An arginine on a β-strand stood out in this site on a NIPSNAP domain-containing protein from Leifsonia: acidic side chains from both a helix and a loop of the starting 70-residue minibinder converged on it. All structures and binding outcomes described here were predicted, not measured.

Target sequence: MITCVVHYTIDPAKIGAFEEFAAAWIRLVNRHGGEHHGYFLPGEGASDQALALFTFPSLAAYERYRQLFGVDPEFIAADRIRDESGCVIRYDRTFMRPLLPRDLQTLEAD

Starting binder: SPKLTMAETSALLRQLFREEFGAAPTDEQMLGMYEEVDRAEPKEGALLTRAEVEEAFRVWVRKYRARHGQ

Computed backbone of the complex, before any changes:
């Protein structure tokens, strides 16, 4: 299990475009072997920070998903929303080992 | 100058790792190398040239060895 963590600095004036990009990307992850846990957006005020979390069952599953970037028409369409609006100023992508609520139920059952 | 596909990038990273360390990388080591490739992207999700992937690998090796007391 591998969790992809993406931390964004966004242009707050373009939050609508970021939400469109995020909504498209949630569907793409879920359709292509992942489980998206959501985008976490600024709640109030003009904060420019956002977070996305999604999990793949293996490195091979992540690699199959990643190979669609710049190739699959739906991925390209989502990229266009982000790129044409300029809603993302910076991003940082890291990989983490998940401990999900389902995993705790499994541990407790043992 | 041509960009590598993600499949070619993965294969190149595995090759470079084997040349450097004499073994196949673990999944954790591959993910660390992907983090360095991602940091070299000119924009989110962009593919890299061979030379750019090689540089990301060298950056990763320096960080890896520093972390493990080399």
């Amino acid at each position: 299990m591998i969790t992809c963590v993406v931390h964004y600095t966004i242009d707050p004036a373009k939050i609508g475009a970021f939400e469109e990009f995020a909504a498209a990307w949630i569907r793409l992850v879920n359709r292509h072997g992942g489980e998206h846990h959501g985008y976490f957006l600024p709640g109030e005020g003009a904060s420019d920070q956002a977070l996305a979390l999604f999990t793949f069952p293996s490195l091979a599953a992540y690699e199959r998903y990643r190979q669609l970037f710049g190739v699959d028409p739906e991925f390209i369409a989502a990229d266009r929303i982000r790129d044409e609006s300029g809603c993302v100023i910076r991003y940082d992508r890291t990989f983490m080992r998940p401990l999900l609520p389902r995993d705790l139920q499994t541990l407790e059952a043992d | 100058s041509p960009k590598l596909t993600m499949a070619e990038t993965s294969a190149l990273l595995r090759q470079l790792f084997r040349e450097e360390f004499g073994a196949a990388p673990t999944d954790e080591q591959m993910l660390g190398m992907y983090e360095e490739v991602d940091r070299a992207e000119p924009k989110e999700g962009a593919l890299l040239t061979r030379a750019e992937v090689e540089e990301a690998f060298r950056v990763w090796v320096r960080k890896y060895r520093a972390r493990h007391g080399q």

That arginine, the target's R93, paired with the binder's D38, E41 and E44. The binder's first helix met the target's E63, R66 and Q67, its second helix lay across L59 and F95, and the following loop reached toward Y8, R82 and Y91. Each candidate was made from the incumbent, the best design up to that point, and compared with it.

## Candidate 1: G45T

G45T, in the binder's loop, gave a predicted gain in affinity. Glycine had only grazed the target, whereas threonine rested against the target's W25 and F69 and hydrogen-bonded to D79 and R82. Its methyl and hydroxyl groups probably suited this partly aromatic, partly charged patch. Although the binder's E41 lost its salt bridge to the target's R66, this candidate became the incumbent.

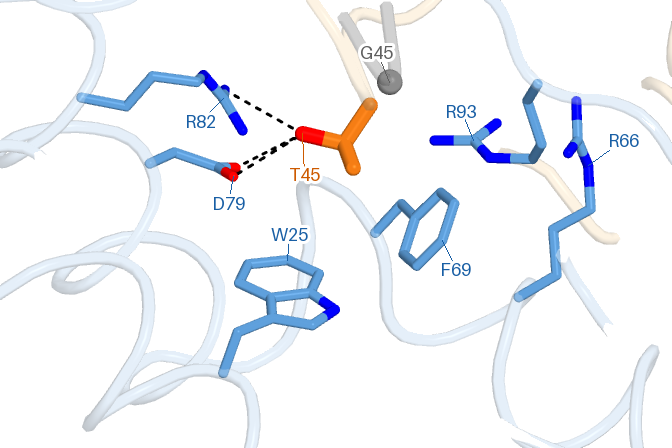
G45T, with the old residue in gray, the new one in orange and target residues, including W25, F69, D79 and R82, in blue. Throughout, dashed lines are the polar contacts of just the one model drawn; a bond that most other predictions lack is treated as absent in the text.

## Candidate 2: Y34N

Y34N, in the second helix, was expected to reduce affinity greatly. Tyrosine had hydrogen-bonded to the target's E63 while lying against E63, R66 and F95. Asparagine offered only a hydrogen bond to R66, which apparently could not replace the broad surface of a ring. The incumbent kept Y34.

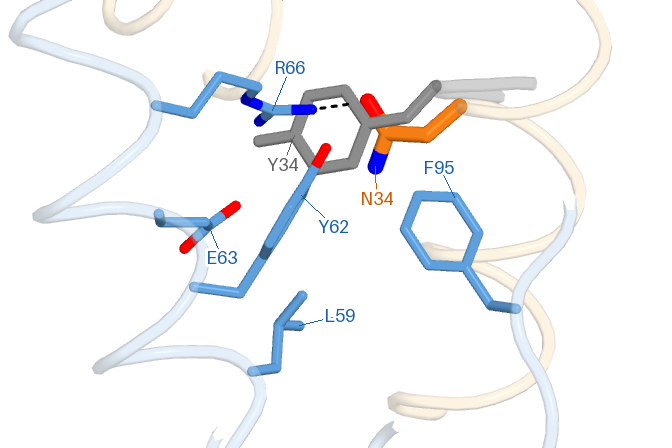
Y34N beside the target's E63, R66 and F95.

## Candidate 3: K43S/V61A

Computed binding went up with K43S/V61A, and both mutations were carried forward. Loop position 43 touched the target only lightly, near D83 and Y91, before and after, and position 61 in the third helix made no lasting contact. Nearby, the binder's E44 exchanged its salt bridge with the target's R93 for a backbone hydrogen bond. The contacts offered no clear explanation, and neither mutation could be credited alone.

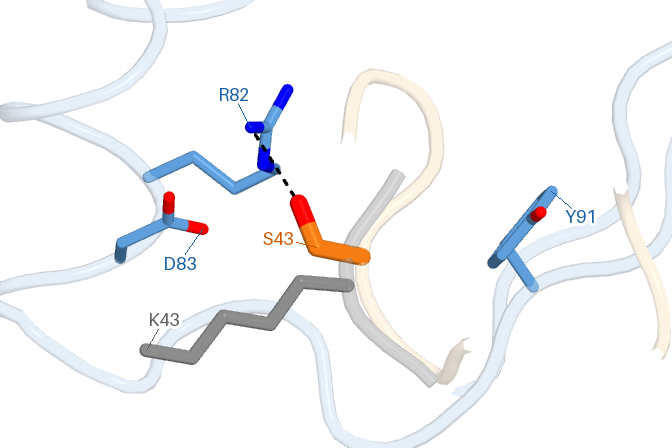
K43S near the target's R82, D83 and Y91.

## Candidate 4: D27F

D27F, in the second helix, brought a large predicted loss. Phenylalanine leaned on the target's L59 as aspartate had, but the binder's L31 lost its own contact with L59. The bulky ring may have disturbed the fit of its neighbor one helical turn away.

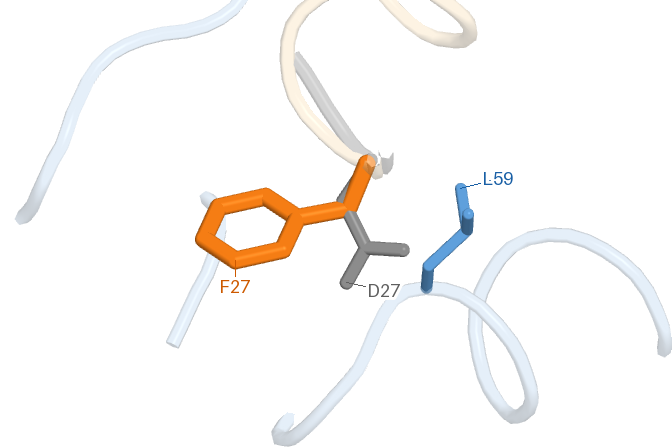
D27F next to the target's L59.

## Candidate 5: R14N

R14N, in the first helix, was computed to be strongly unfavorable. Arginine had formed a salt bridge with the target's E63, while asparagine made no persistent contact. The shorter, neutral side chain presumably lacked both the reach and the charge to engage that carboxylate.

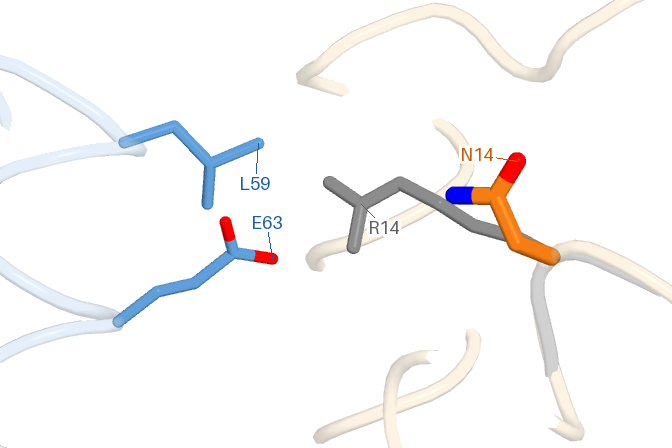
R14N with the target's L59 and E63.

## Candidate 6: L47R

The predicted effect of the loop mutation L47R was strongly negative. Leucine had merely brushed the target's F69 and G70, and arginine added a hydrogen bond to the F69 backbone. The contacts did not account for the result, though placing a charge by a site already rich in arginine may have been costly.

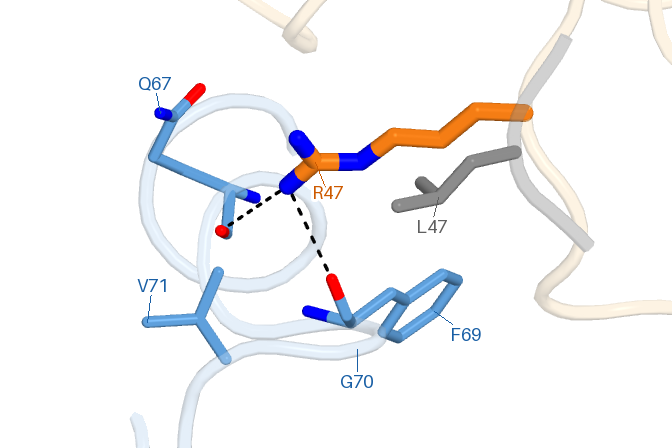
L47R alongside the target's F69, G70 and V71.

## Candidate 7: E44W

Computed binding fell steeply with E44W, also in the loop. Glutamate had made a hydrogen bond to the target's Y8 and a salt bridge to R82. Tryptophan gave up both and spread over V6, W25, R82, Y91 and R93, while the binder's T45 lost touch with the target's W25. Wider packing seemed a poor exchange for matched polar partners.

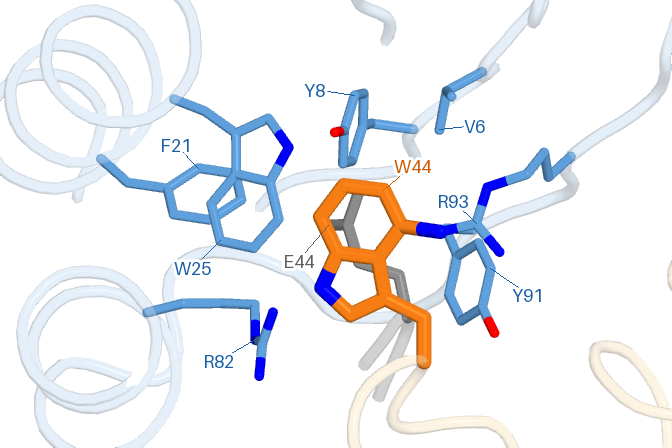
E44W among the target's V6, Y8, W25, R82, Y91 and R93.

## Candidate 8: T45G

T45G, which restored the original loop glycine, produced a large predicted loss. Packing against the target's W25 and F69 disappeared, along with the hydrogen bonds to D79 and R82. The reversal supported the value of threonine even with K43S/V61A present, and glycine may also have left the loop more flexible.

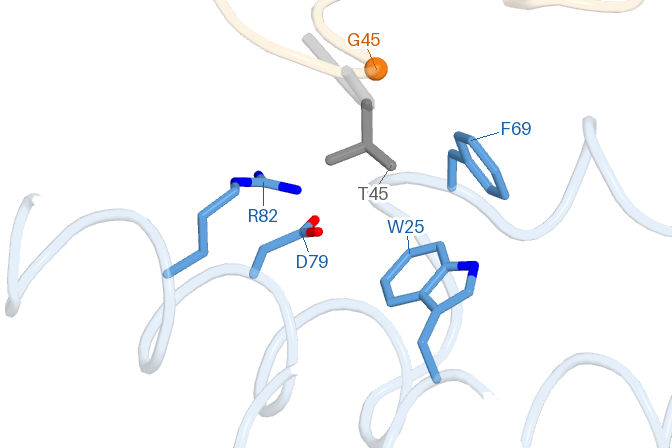
T45G with the target's W25, F69, D79 and R82.

## Candidate 9: R14Y

R14Y, in the first helix, was expected to reduce affinity sharply. Tyrosine still reached the target's E63, but through a neutral hydrogen bond instead of a salt bridge. Together with R14N, this suggested that reach was insufficient and that the positive charge mattered.

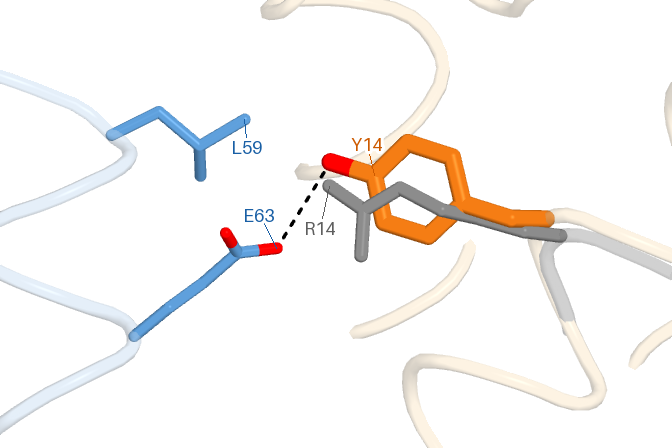
R14Y near the target's L59 and E63.

## Candidate 10: E41M

The loop mutation E41M was computed to be favorable and joined the incumbent. Glutamate by now had only a glancing contact with the target's Y91, and methionine merely skimmed R66, Y91 and R93. No firm new contact explained the gain. One possibility was that it removed the cost of partly desolvating a carboxylate that no longer had a steady partner.

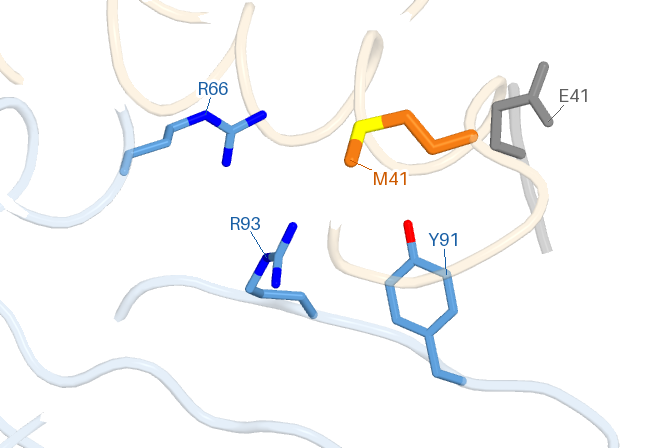
E41M beside the target's R66, Y91 and R93.

## Candidate 11: Y34F/L47Y

Y34F/L47Y had a negative predicted effect and was not kept. In the second helix, F34 lost the hydrogen bond to the target's E63 and the contact with R66, settling against L59, Y62, E63 and F95. In the loop, Y47 lay against the target's F69 and hydrogen-bonded to the backbones of R66 and F69. The missing hydroxyl at position 34 may have mattered, but either mutation could have been responsible.

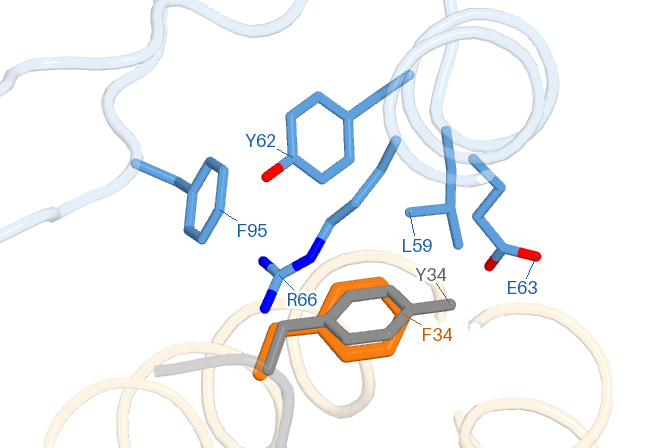
Y34F among the target's L59, Y62, E63, R66 and F95.

## Candidate 12: D27G

D27G left computed binding essentially unchanged, and the incumbent stood. Aspartate's packing against the target's L59 dwindled to a faint touch with glycine. Read alongside D27F, this implied that the second helix needed little from this side chain but could not easily accommodate a large ring there.

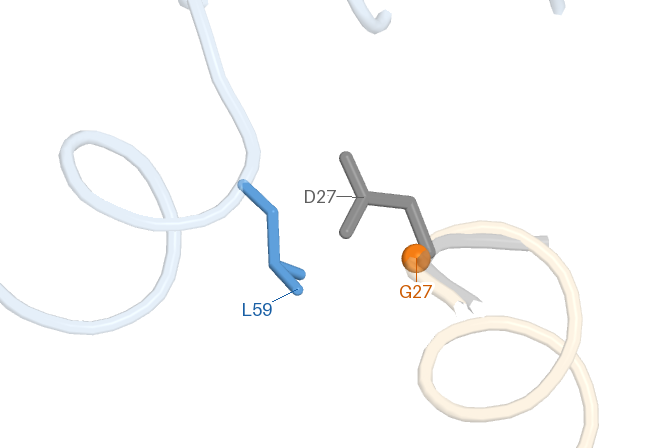
D27G next to the target's L59.

## Candidate 13: D38Y

A large predicted loss followed D38Y in the second helix. Aspartate had formed salt bridges with the target's R66 and R93. Tyrosine instead hydrogen-bonded to Y62 and R66 and pressed against both, as well as R93 and F95. A compact negative charge between the arginines appeared to be worth more than the added surface.

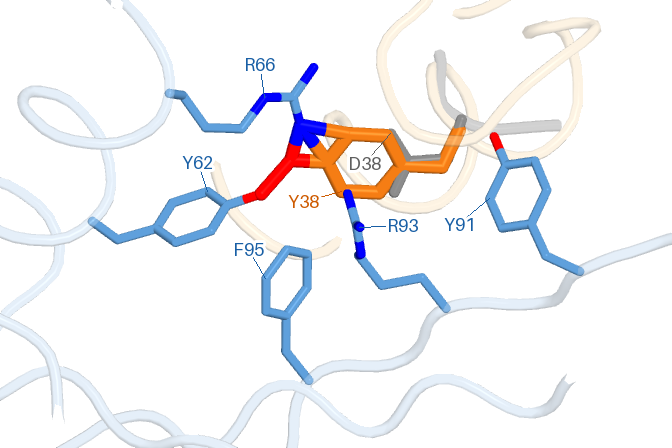
D38Y with the target's Y62, R66, R93 and F95.

## Candidate 14: L31N

Computed binding went down with L31N, in the second helix. Leucine had covered a hydrophobic patch formed by the target's I2, L59 and F95, of which asparagine retained only F95. A polar amide was probably a poor match for that oily surface.

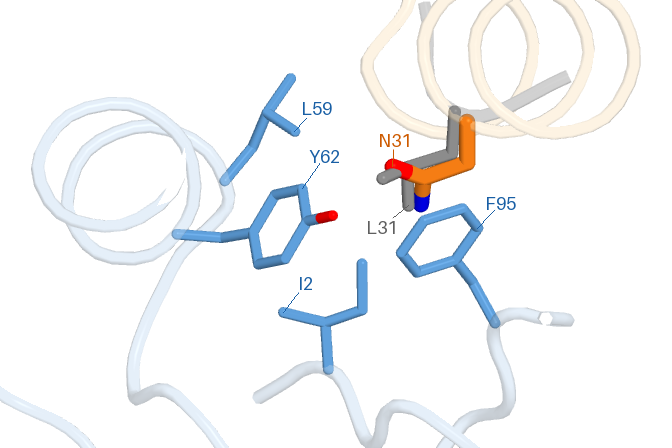
L31N near the target's I2, L59 and F95.

## Candidate 15: E44V

E44V, in the loop, was computed to be highly unfavorable. Valine preserved the packing against the target's Y91 and the backbone hydrogen bond to R93, but lost the contacts with Y8 and the salt bridge to R82. With small and large nonpolar replacements both faring badly, the carboxylate itself seemed important.

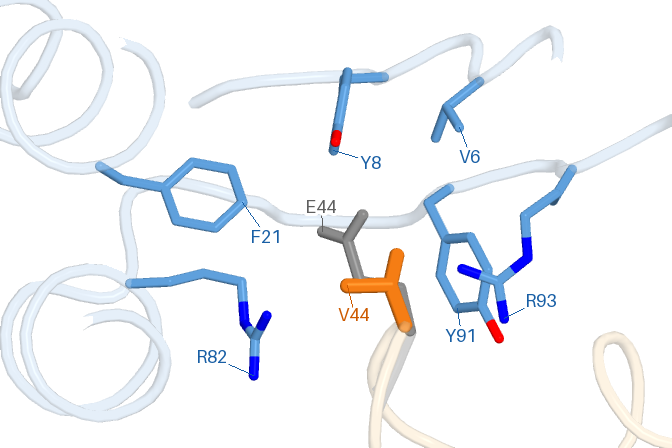
E44V among the target's Y8, R82, Y91 and R93.

## Candidate 16: M6L/E44R

M6L/E44R was expected to reduce affinity severely. In the first helix, L6 stayed against the target's R66 and F69 but lost Q67. In the loop, R44 put a positive charge close to the target's R82 and R93, and the neighboring T45 came away from the target's W25 and F69. Losing the carboxylate and adding repulsion was a likely cause, although the contribution of M6L was not isolated.

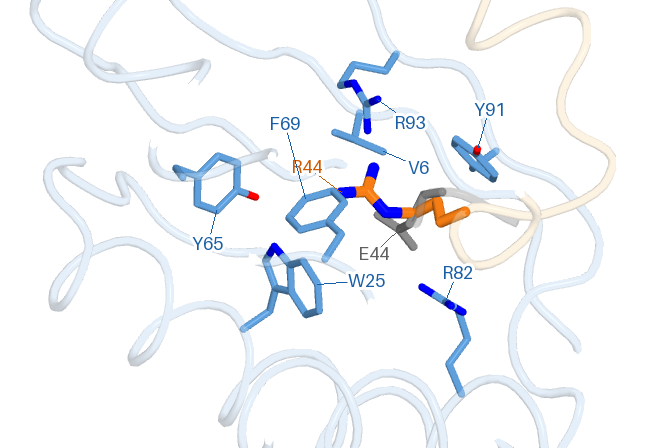
E44R with the target's W25, F69, R82, Y91 and R93.

## Candidate 17: L47F

The loop mutation L47F gave a predicted loss. Phenylalanine packed against the target's F69, which leucine had only grazed, but the binder's A7 and Y34 lost their respective contacts with the target's Q67 and R66. Other contacts formed elsewhere, so the cause was uncertain, though the ring may have shifted how the binder sat.

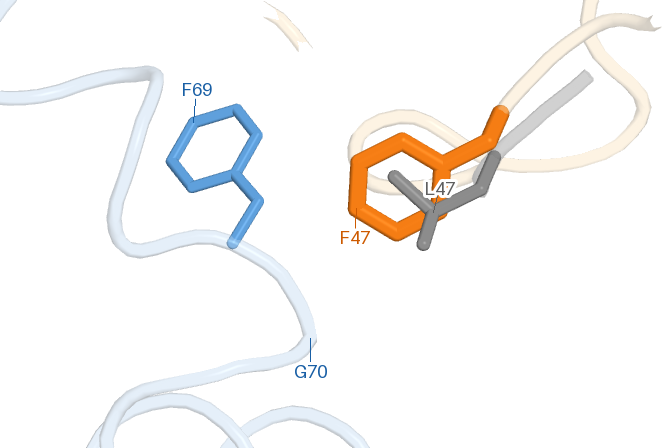
L47F beside the target's F69 and G70.

## The resulting design

The best design overall was candidate 10, which carried E41M/K43S/G45T/V61A. It showed a large predicted gain over the starting binder, and its interface was modelled with confidence.

Final binder: SPKLTMAETSALLRQLFREEFGAAPTDEQMLGMYEEVDRAMPSETALLTRAEVEEAFRVWARKYRARHGQ

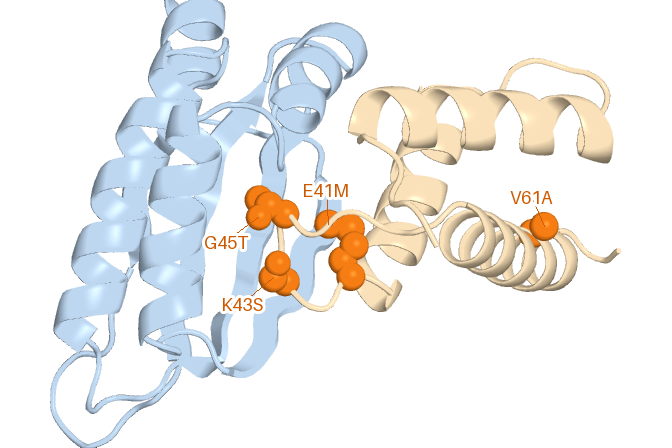
The whole final complex, with the target in pale blue, the binder in pale orange and the side chains that differ from the start as orange spheres.

## What the predictions favored

The predictions favored matched charges above added bulk. On the binder, this meant an aspartate at 38 for the target's R66 and R93, a glutamate at 44 for R82 and Y8, and an arginine at 14 for E63. Threonine at binder position 45 served a mixed patch, meeting the target's W25 and F69 while hydrogen-bonding to D79 and R82.

Along the second helix, the preferred residues were a leucine at 31 for the target's I2, L59 and F95, and a tyrosine at 34, whose ring provided packing while its hydroxyl could reach the target's E63. At the margins, methionine was preferred to glutamate at binder position 41, and S43 and A61 were supported only as a pair.

The changes to avoid, by these predictions, were removing the binder's charges at 14, 38 or 44, putting a small polar residue at 31 or 34, returning to glycine at 45, and introducing a large ring at 27 or a ring or arginine at 47. Several such mutations added contacts and still lowered computed binding, which suggested that this site rewarded a side chain's chemical fit more than the amount of surface it covered.